Minibinder design against Clostridium perfringens nucleoside 2-deoxyribosyltransferase

The binder covers the C-terminal helix of nucleoside 2-deoxyribosyltransferase from Clostridium perfringens, a surface where lysines are interspersed with isoleucines. It is an 85-residue minibinder that meets the target with its second and third helices. All structures here are computed, and every effect on binding is a judgment drawn from the modelled interface, with nothing measured.

Target sequence: MKGYLASHFFNLGGLDFTSKLAEIIRREGIDLYVPQENGEINDKKSDKVVTDIDIWNGDINKLKEADILFACMDGVEIDSGVAGEIGYFNSMIENSPIERLIIGIYTDMRMHGVGEGHHYINLFVQGGINKNGVMIKEDNWTTLEQRIREEIKKFKIKRSID

Starting binder sequence: SKVKKILKKEAKKFLANEKSSLKKLRKVLKKLLEMILKADPKENNDEVIDVLAEIGDILIHAKDNGISKKETRKKIRKVFRKFLQ

Modelled complex:
Amino acid sequence: MKGYLASHFFNLGGLDFTSKLAEIIRREGIDLYVPQENGEINDKKSDKVVTDIDIWNGDINKLKEADILFACMDGVEIDSGVAGEIGYFNSMIENSPIERLIIGIYTDMRMHGVGEGHHYINLFVQGGINKNGVMIKEDNWTTLEQRIREEIKKFKIKRSID
Amino acid sequence: SKVKKILKKEAKKFLANEKSSLKKLRKVLKKLLEMILKADPKENNDEVIDVLAEIGDILIHAKDNGISKKETRKKIRKVFRKFLQ
Repeated sequence: MKGYLASHFFNLGGLDFTSKLAEIIRREGIDLYVPQENGEINDKKSDKVVTDIDIWNGDINKLKEADILFACMDGVEIDSGVAGEIGYFNSMIENSPIERLIIGIYTDMRMHGVGEGHHYINLFVQGGINKNGVMIKEDNWTTLEQRIREEIKKFKIKRSID
Repeated sequence: SKVKKILKKEAKKFLANEKSSLKKLRKVLKKLLEMILKADPKENNDEVIDVLAEIGDILIHAKDNGISKKETRKKIRKVFRKFLQ
């Protein structure tokens, strides 16, 4: 069963967050694609120019192969690349009889805030995930890991009963 | 729990019959999953989910790799024997 981890974090904290998510997901037996892992491996070729179309084709081919999209939604706003991947995968779900799952991951503690202390997710992006998948909103690793593992297990059961 | 009792009953039935139906087993998995999805979110069904997911992995792997029904039943029986300990 193949997965795609849509994450836009390129700072130390975000790379550590992405790495720990990947570890949790892979421990559940998912063959997980993480775009940041590929980019570093392939960029050491000296004179090769990587175009925007090359990046698109590389990542979209992996997204098309995925049974599960895990989308990291943290940040001031959802990353435009992540939002694009969510939209593409939602279209795959809605236009194919093949059973797929989208899991939105949101960990901003301001989800518990009030008034100006609250952080809101873009309603259009969240609506697509809630229609075709599940939003996981957890602000600690213990409950986040538990929710991710549970949703993967439920999806495995669902896929086994065809 | 109610779902655990149903799973124990199905496990005993499956172990008692050498040629247990995988089709009937999938129907039981579907019923149990539907019950879990409708249950109170705070109800702890983790043990049942774990067993069902392990069976699910065996069924998916068997379909993807052309594993015989006999071998598939053998692997599922190991899961059920462990669950009933």

Each round makes a mutation in the current lead, meaning the best design so far, and compares the variant with that lead. Mutated positions always belong to the binder, and the target's residues are identified as such.

Round 1 is Leu37Asp, in helix 2, where the leucine rests against target Lys154. Versus the current lead, the variant is predicted to be about as good a binder, and the lead stands. The aspartate forms a salt bridge with the same lysine. A lysine offers both a hydrocarbon stem and a charged tip, so one kind of contact may simply substitute for the other.

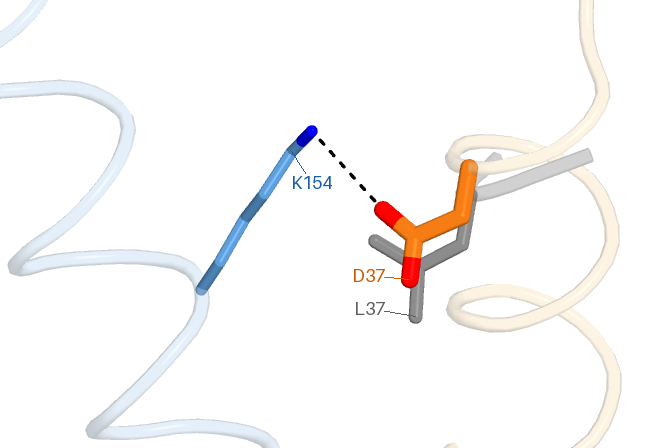
Leu37Asp beside target Lys154, with the old side chain in gray, the new one in orange and target residues in blue. These views use one predicted model apiece and draw its polar contacts as dashes; a bond that most other predictions lack is treated as absent in the text.

Round 2 is Gly56His, in helix 3, where the glycine only grazes target Lys156 and Ser160. The predicted interaction with the target suffers badly, and the mutation is dropped. The variant cannot be placed on the target with confidence, so there are no reliable contacts to read. An imidazole ring is probably too large for the space between the two helices.

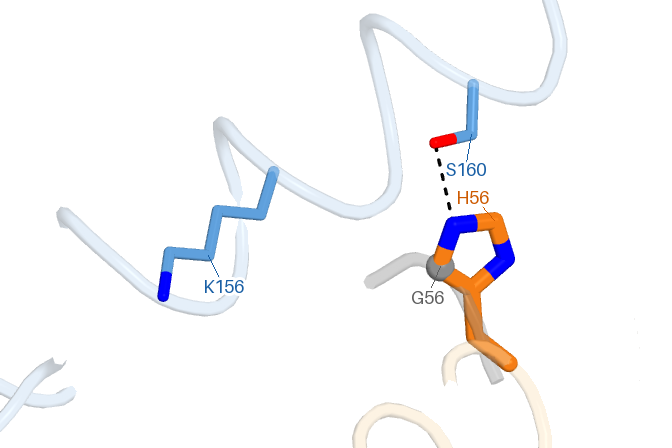
Gly56His with target Lys156 and Ser160.

Round 3 is Leu29Val. This helix 2 leucine makes only glancing contact with target Ile157, Ser160 and Ile161. The computed verdict is an improvement, and the variant becomes the current lead. Valine packs against target Ile161. Although it is the shorter residue, its branch lies closer to the backbone, which may let it fit more snugly beside that isoleucine.

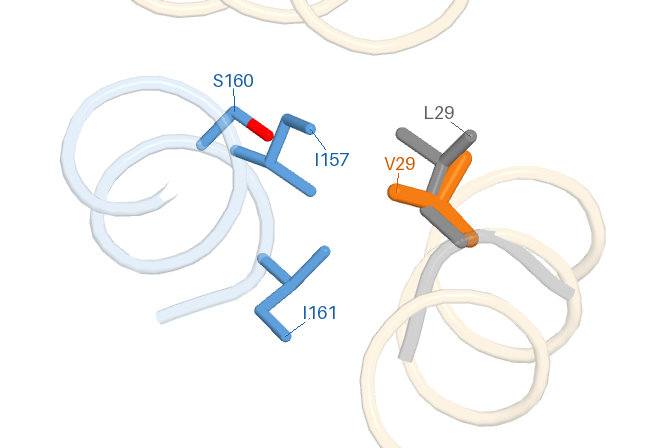
Leu29Val with target Ile157, Ser160 and Ile161.

Round 4 is Asp57Asn, in helix 3. The aspartate lies against target Lys156 and forms a salt bridge with it. Predicted binding after the mutation is worse than that of the current lead, which keeps Asp57. Asparagine still packs against the lysine, but a hydrogen bond replaces the salt bridge. Since the two side chains are nearly the same shape, the missing negative charge is the likely cause.

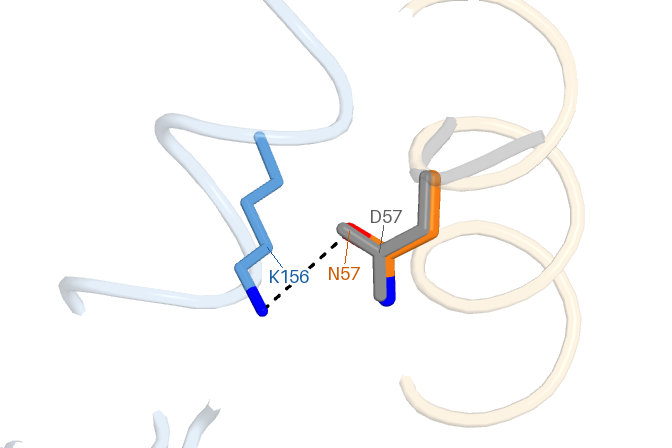
Asp57Asn with target Lys156.

Round 5 is Asp57Gly, replacing the same salt-bridge partner of target Lys156. Modelled binding goes down sharply, and the aspartate stays. Glycine makes no lasting contact with the target. The larger loss compared with asparagine suggests that packing and polar contact count here in addition to charge, and glycine may also loosen the helix.

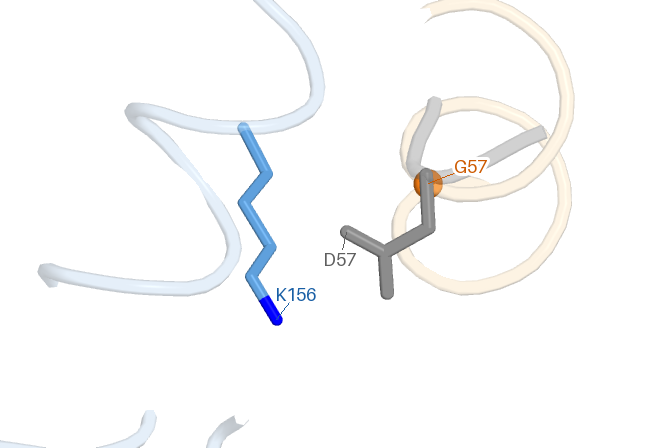
Asp57Gly with target Lys156.

Round 6 is Lys30Met, in helix 2, where the lysine leans on target Ile161. The mutation is expected to render the binder less sticky toward the target, and it is not kept. Methionine touches the same isoleucine, so the contacts do not explain the decline. It resembles lysine in length and flexibility, which hints that the charged tip matters.

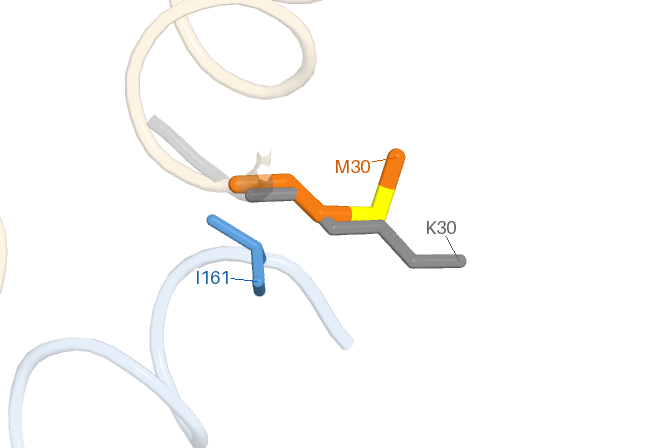
Lys30Met with target Ile161.

Round 7 is Lys30Trp, again replacing the lysine that lies against target Ile161. Versus the current lead, the variant is predicted to be a much weaker binder and is discarded. Tryptophan also packs against the isoleucine, so a hydrophobic contact alone does not appear to be enough. The rigid, bulky ring may fit poorly, and like methionine it carries no charge.

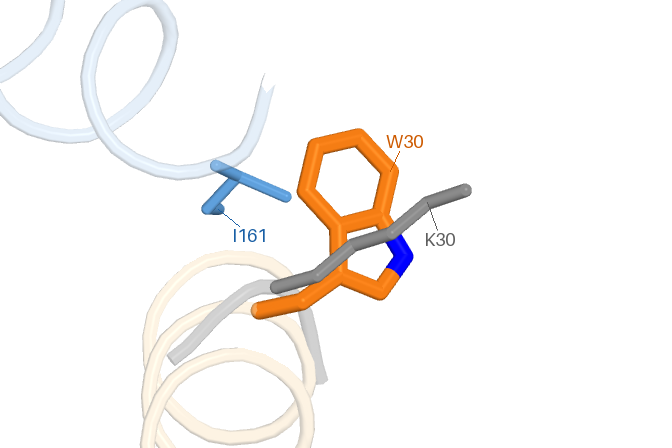
Lys30Trp with target Ile161.

Round 8 is Asp50Asn, at a helix 3 aspartate that forms a salt bridge with target Lys153. The modelled interaction is essentially unaffected, and the lead retains Asp50. Asparagine hydrogen bonds to the same lysine, which seems sufficient. The identical substitution is costly at position 57, so salt bridges along this lysine-rich helix apparently differ in value.

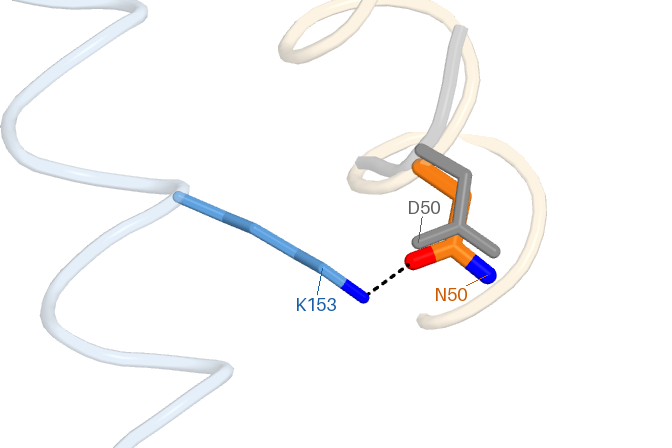
Asp50Asn with target Lys153.

Round 9 is Lys30Arg, another replacement for the lysine resting on target Ile161. In the prediction this is a neutral change, and Lys30 remains. Arginine keeps the packing and adds a hydrogen bond to the backbone of target Ile161, with no evident gain. Its success in matching lysine suggests that the position suits a long, flexible, positively charged side chain.

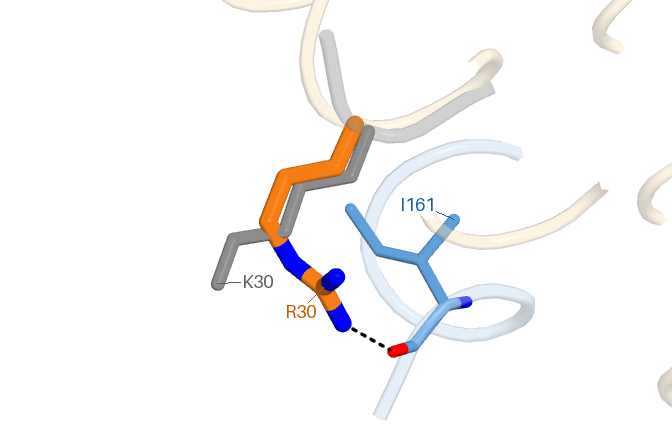
Lys30Arg with target Ile161.

Round 10 is Ile60Val. This helix 3 isoleucine reaches across target Lys156, Arg159 and Ser160. Computed binding after the mutation is far worse than that of the current lead, so the isoleucine stays. Valine holds on to target Ser160 alone. It is just one methylene smaller, but that is probably enough to leave the stems of the lysine and arginine out of reach.

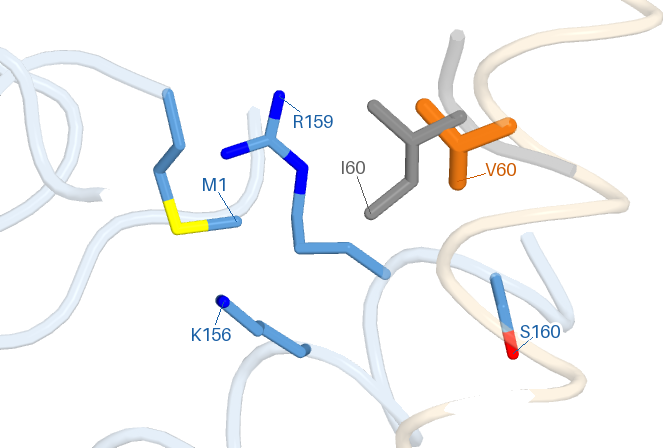
Ile60Val with target Met1, Lys156, Arg159 and Ser160.

Round 11 is Lys30Val, at the lysine that packs against target Ile161. Predicted binding drops steeply, and the lead is unchanged. Valine still touches the isoleucine, but elsewhere the binder's Ile60 loses contact with target Lys156, suggesting a shift in how the binder sits. Valine lacks the length and charge that lysine and arginine share, and it is less at home in a helix.

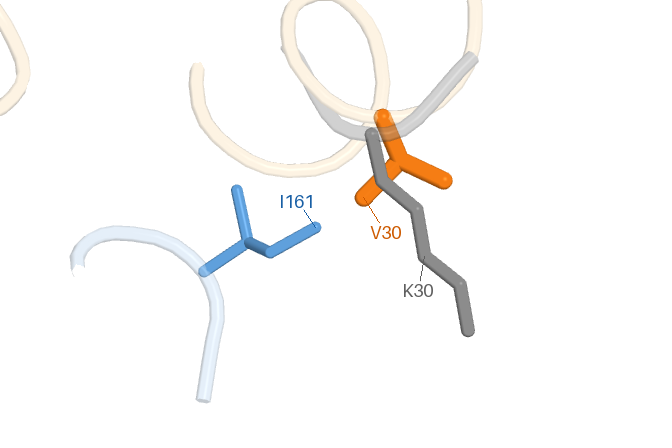
Lys30Val with target Ile161.

Round 12 is Ala53Phe, in helix 3, where the alanine's methyl group sits against target Lys153. The mutation is predicted to make the binder far less sticky toward the target, and it is set aside. No trustworthy bound arrangement emerges. The chains already meet at the distance of a methyl group here, so a phenyl ring would likely force them apart.

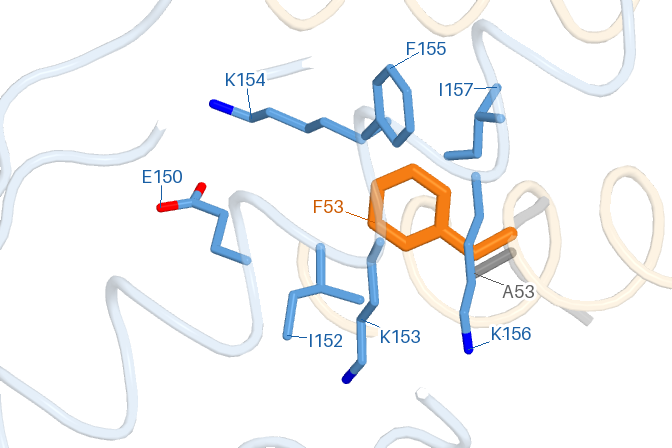
Ala53Phe, laid onto the earlier design's pose, with target Glu150 and Ile152 through Ile157.

Round 13 is Gly56Ala, at the helix 3 glycine that just brushes target Lys156 and Ser160. Versus the current lead, the variant is predicted to be the stronger binder, and it takes over as lead, carrying Val29 with it. Alanine packs against target Lys156 and Ile157, while the binder's Ile60 gives up its contact with target Arg159. A methyl group seems to fill a gap too small for histidine, and alanine also favors a helix more than glycine does.

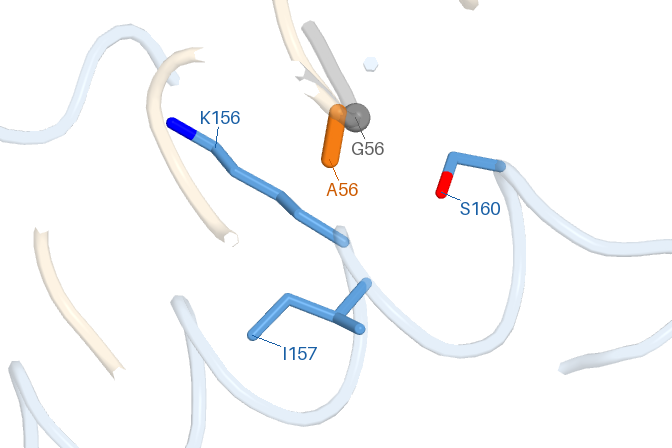
Gly56Ala with target Lys156, Ile157 and Ser160.

Round 14 is Asp46Thr. This helix 3 aspartate sits near target Glu150, placing like charges close together. The computed interaction is about the same, and Asp46 stays. Threonine has no persistent contact with the target, although the binder's Ile49 now packs against target Glu150. The repulsion is probably weak to begin with, perhaps screened by water at the edge of the interface.

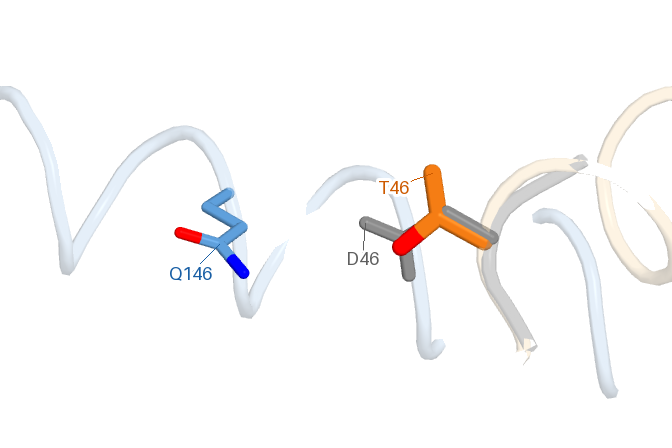
Asp46Thr with target Gln146.

Round 15 is Leu52Trp, in helix 3, where the leucine packs against target Ile157. The predicted result is a major setback, and Leu52 is retained. The variant has no dependable modelled position on the target. Leucine and isoleucine make a compact hydrophobic pair, and the much larger indole probably cannot fit without disturbing the neighboring contacts.

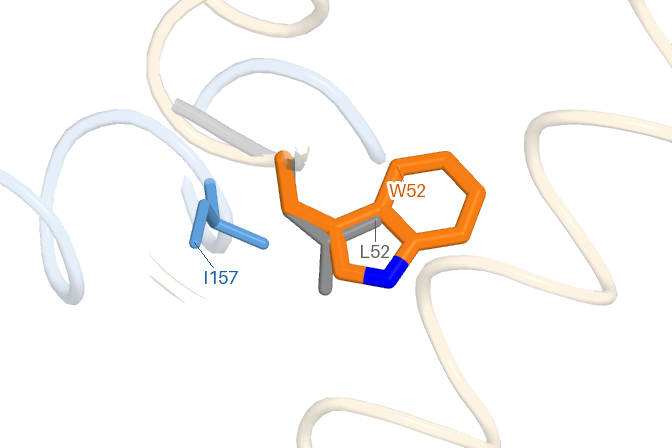
Leu52Trp with target Ile157.

Round 16 is Lys42Ser, at a loop lysine that does not consistently touch the target. Expected binding is on par with that of the current lead, which stands. Serine does not engage the target either. Removing a positive charge might seem helpful against a lysine-rich surface, but this one is probably too distant to matter.

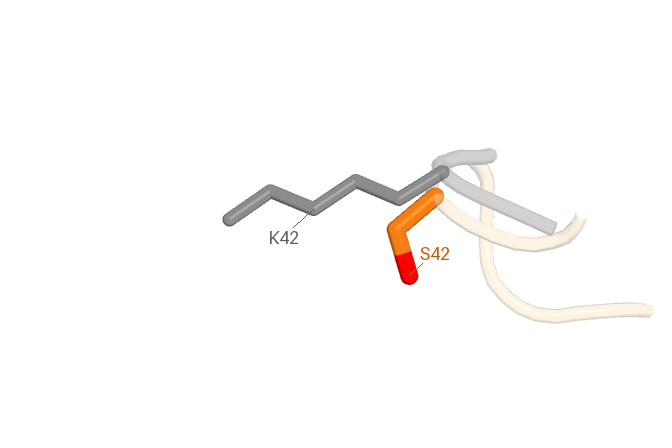
Lys42Ser, with no target residue close enough to be drawn.

Round 17 is Asp40Pro, in the same loop, where the aspartate has no stable contact with the target. Modelled binding stays put, and the mutation is not adopted. Proline also stays clear of the target. The loop apparently accepts its constrained backbone without disturbing the helices that do the binding.

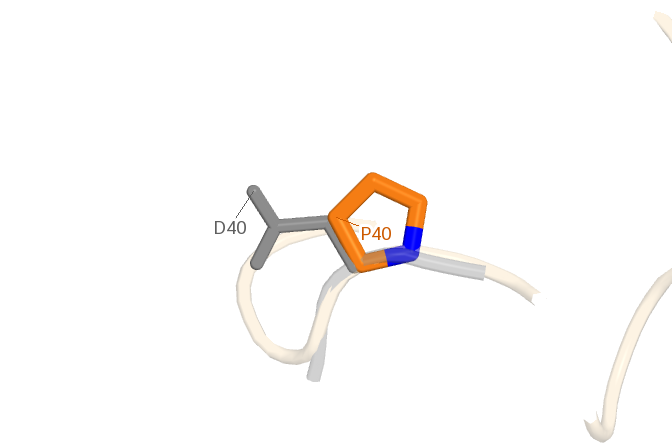
Asp40Pro, with no target residue close enough to be drawn.

Round 18 is Phe80Tyr, at a helix 4 phenylalanine that lies away from the interface. The mutation is predicted to leave the binder no more or less sticky toward the target, and Phe80 remains. Tyrosine likewise makes no regular contact. It preserves the aromatic ring, and its added hydroxyl is presumably too remote to have an effect.

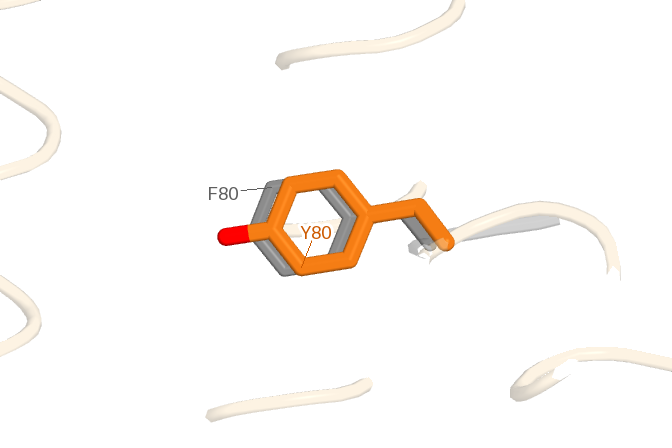
Phe80Tyr, with no target residue close enough to be drawn.

The best design overall is Leu29Val + Gly56Ala. It is predicted to bind better than the starting design, and its interface is modelled with confidence.

Final binder sequence: SKVKKILKKEAKKFLANEKSSLKKLRKVVKKLLEMILKADPKENNDEVIDVLAEIADILIHAKDNGISKKETRKKIRKVFRKFLQ

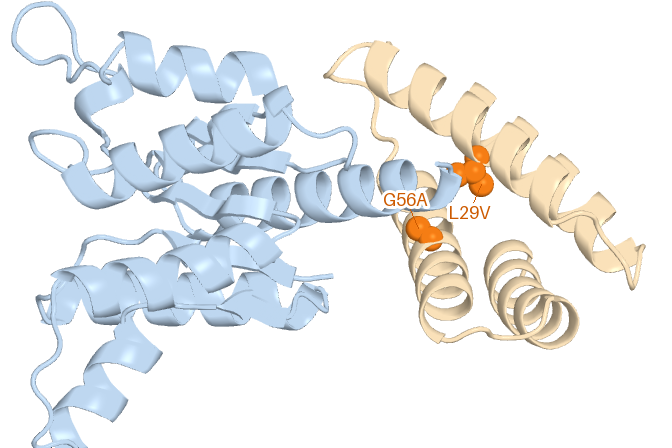
The final complex, with the target in pale blue, the binder in pale orange and the side chains that differ from the start as orange spheres.

Against this target, the predictions favor closely fitted aliphatic side chains around the C-terminal helix. On the binder, that means valine at 29 against target Ile161, leucine at 52 against target Ile157, and alanines at 53 and 56 where the helices approach closely. Position 60 favors isoleucine, which spans target Lys156 and Ser160. Binder Leu33, Ile49 and Leu59 also contribute contacts, though no round tests them.

Charge appears to matter selectively. The predictions favor aspartate at binder position 57, paired with target Lys156, and lysine or arginine at 30, beside target Ile161. They tolerate aspartate at 37, threonine at 46 and asparagine at 50, and are indifferent to the mutations tried at 40, 42 and 80. The changes to avoid, as modelled, are rings at 52, 53 or 56, a shorter side chain at 60, and loss of the charge at 30 or 57.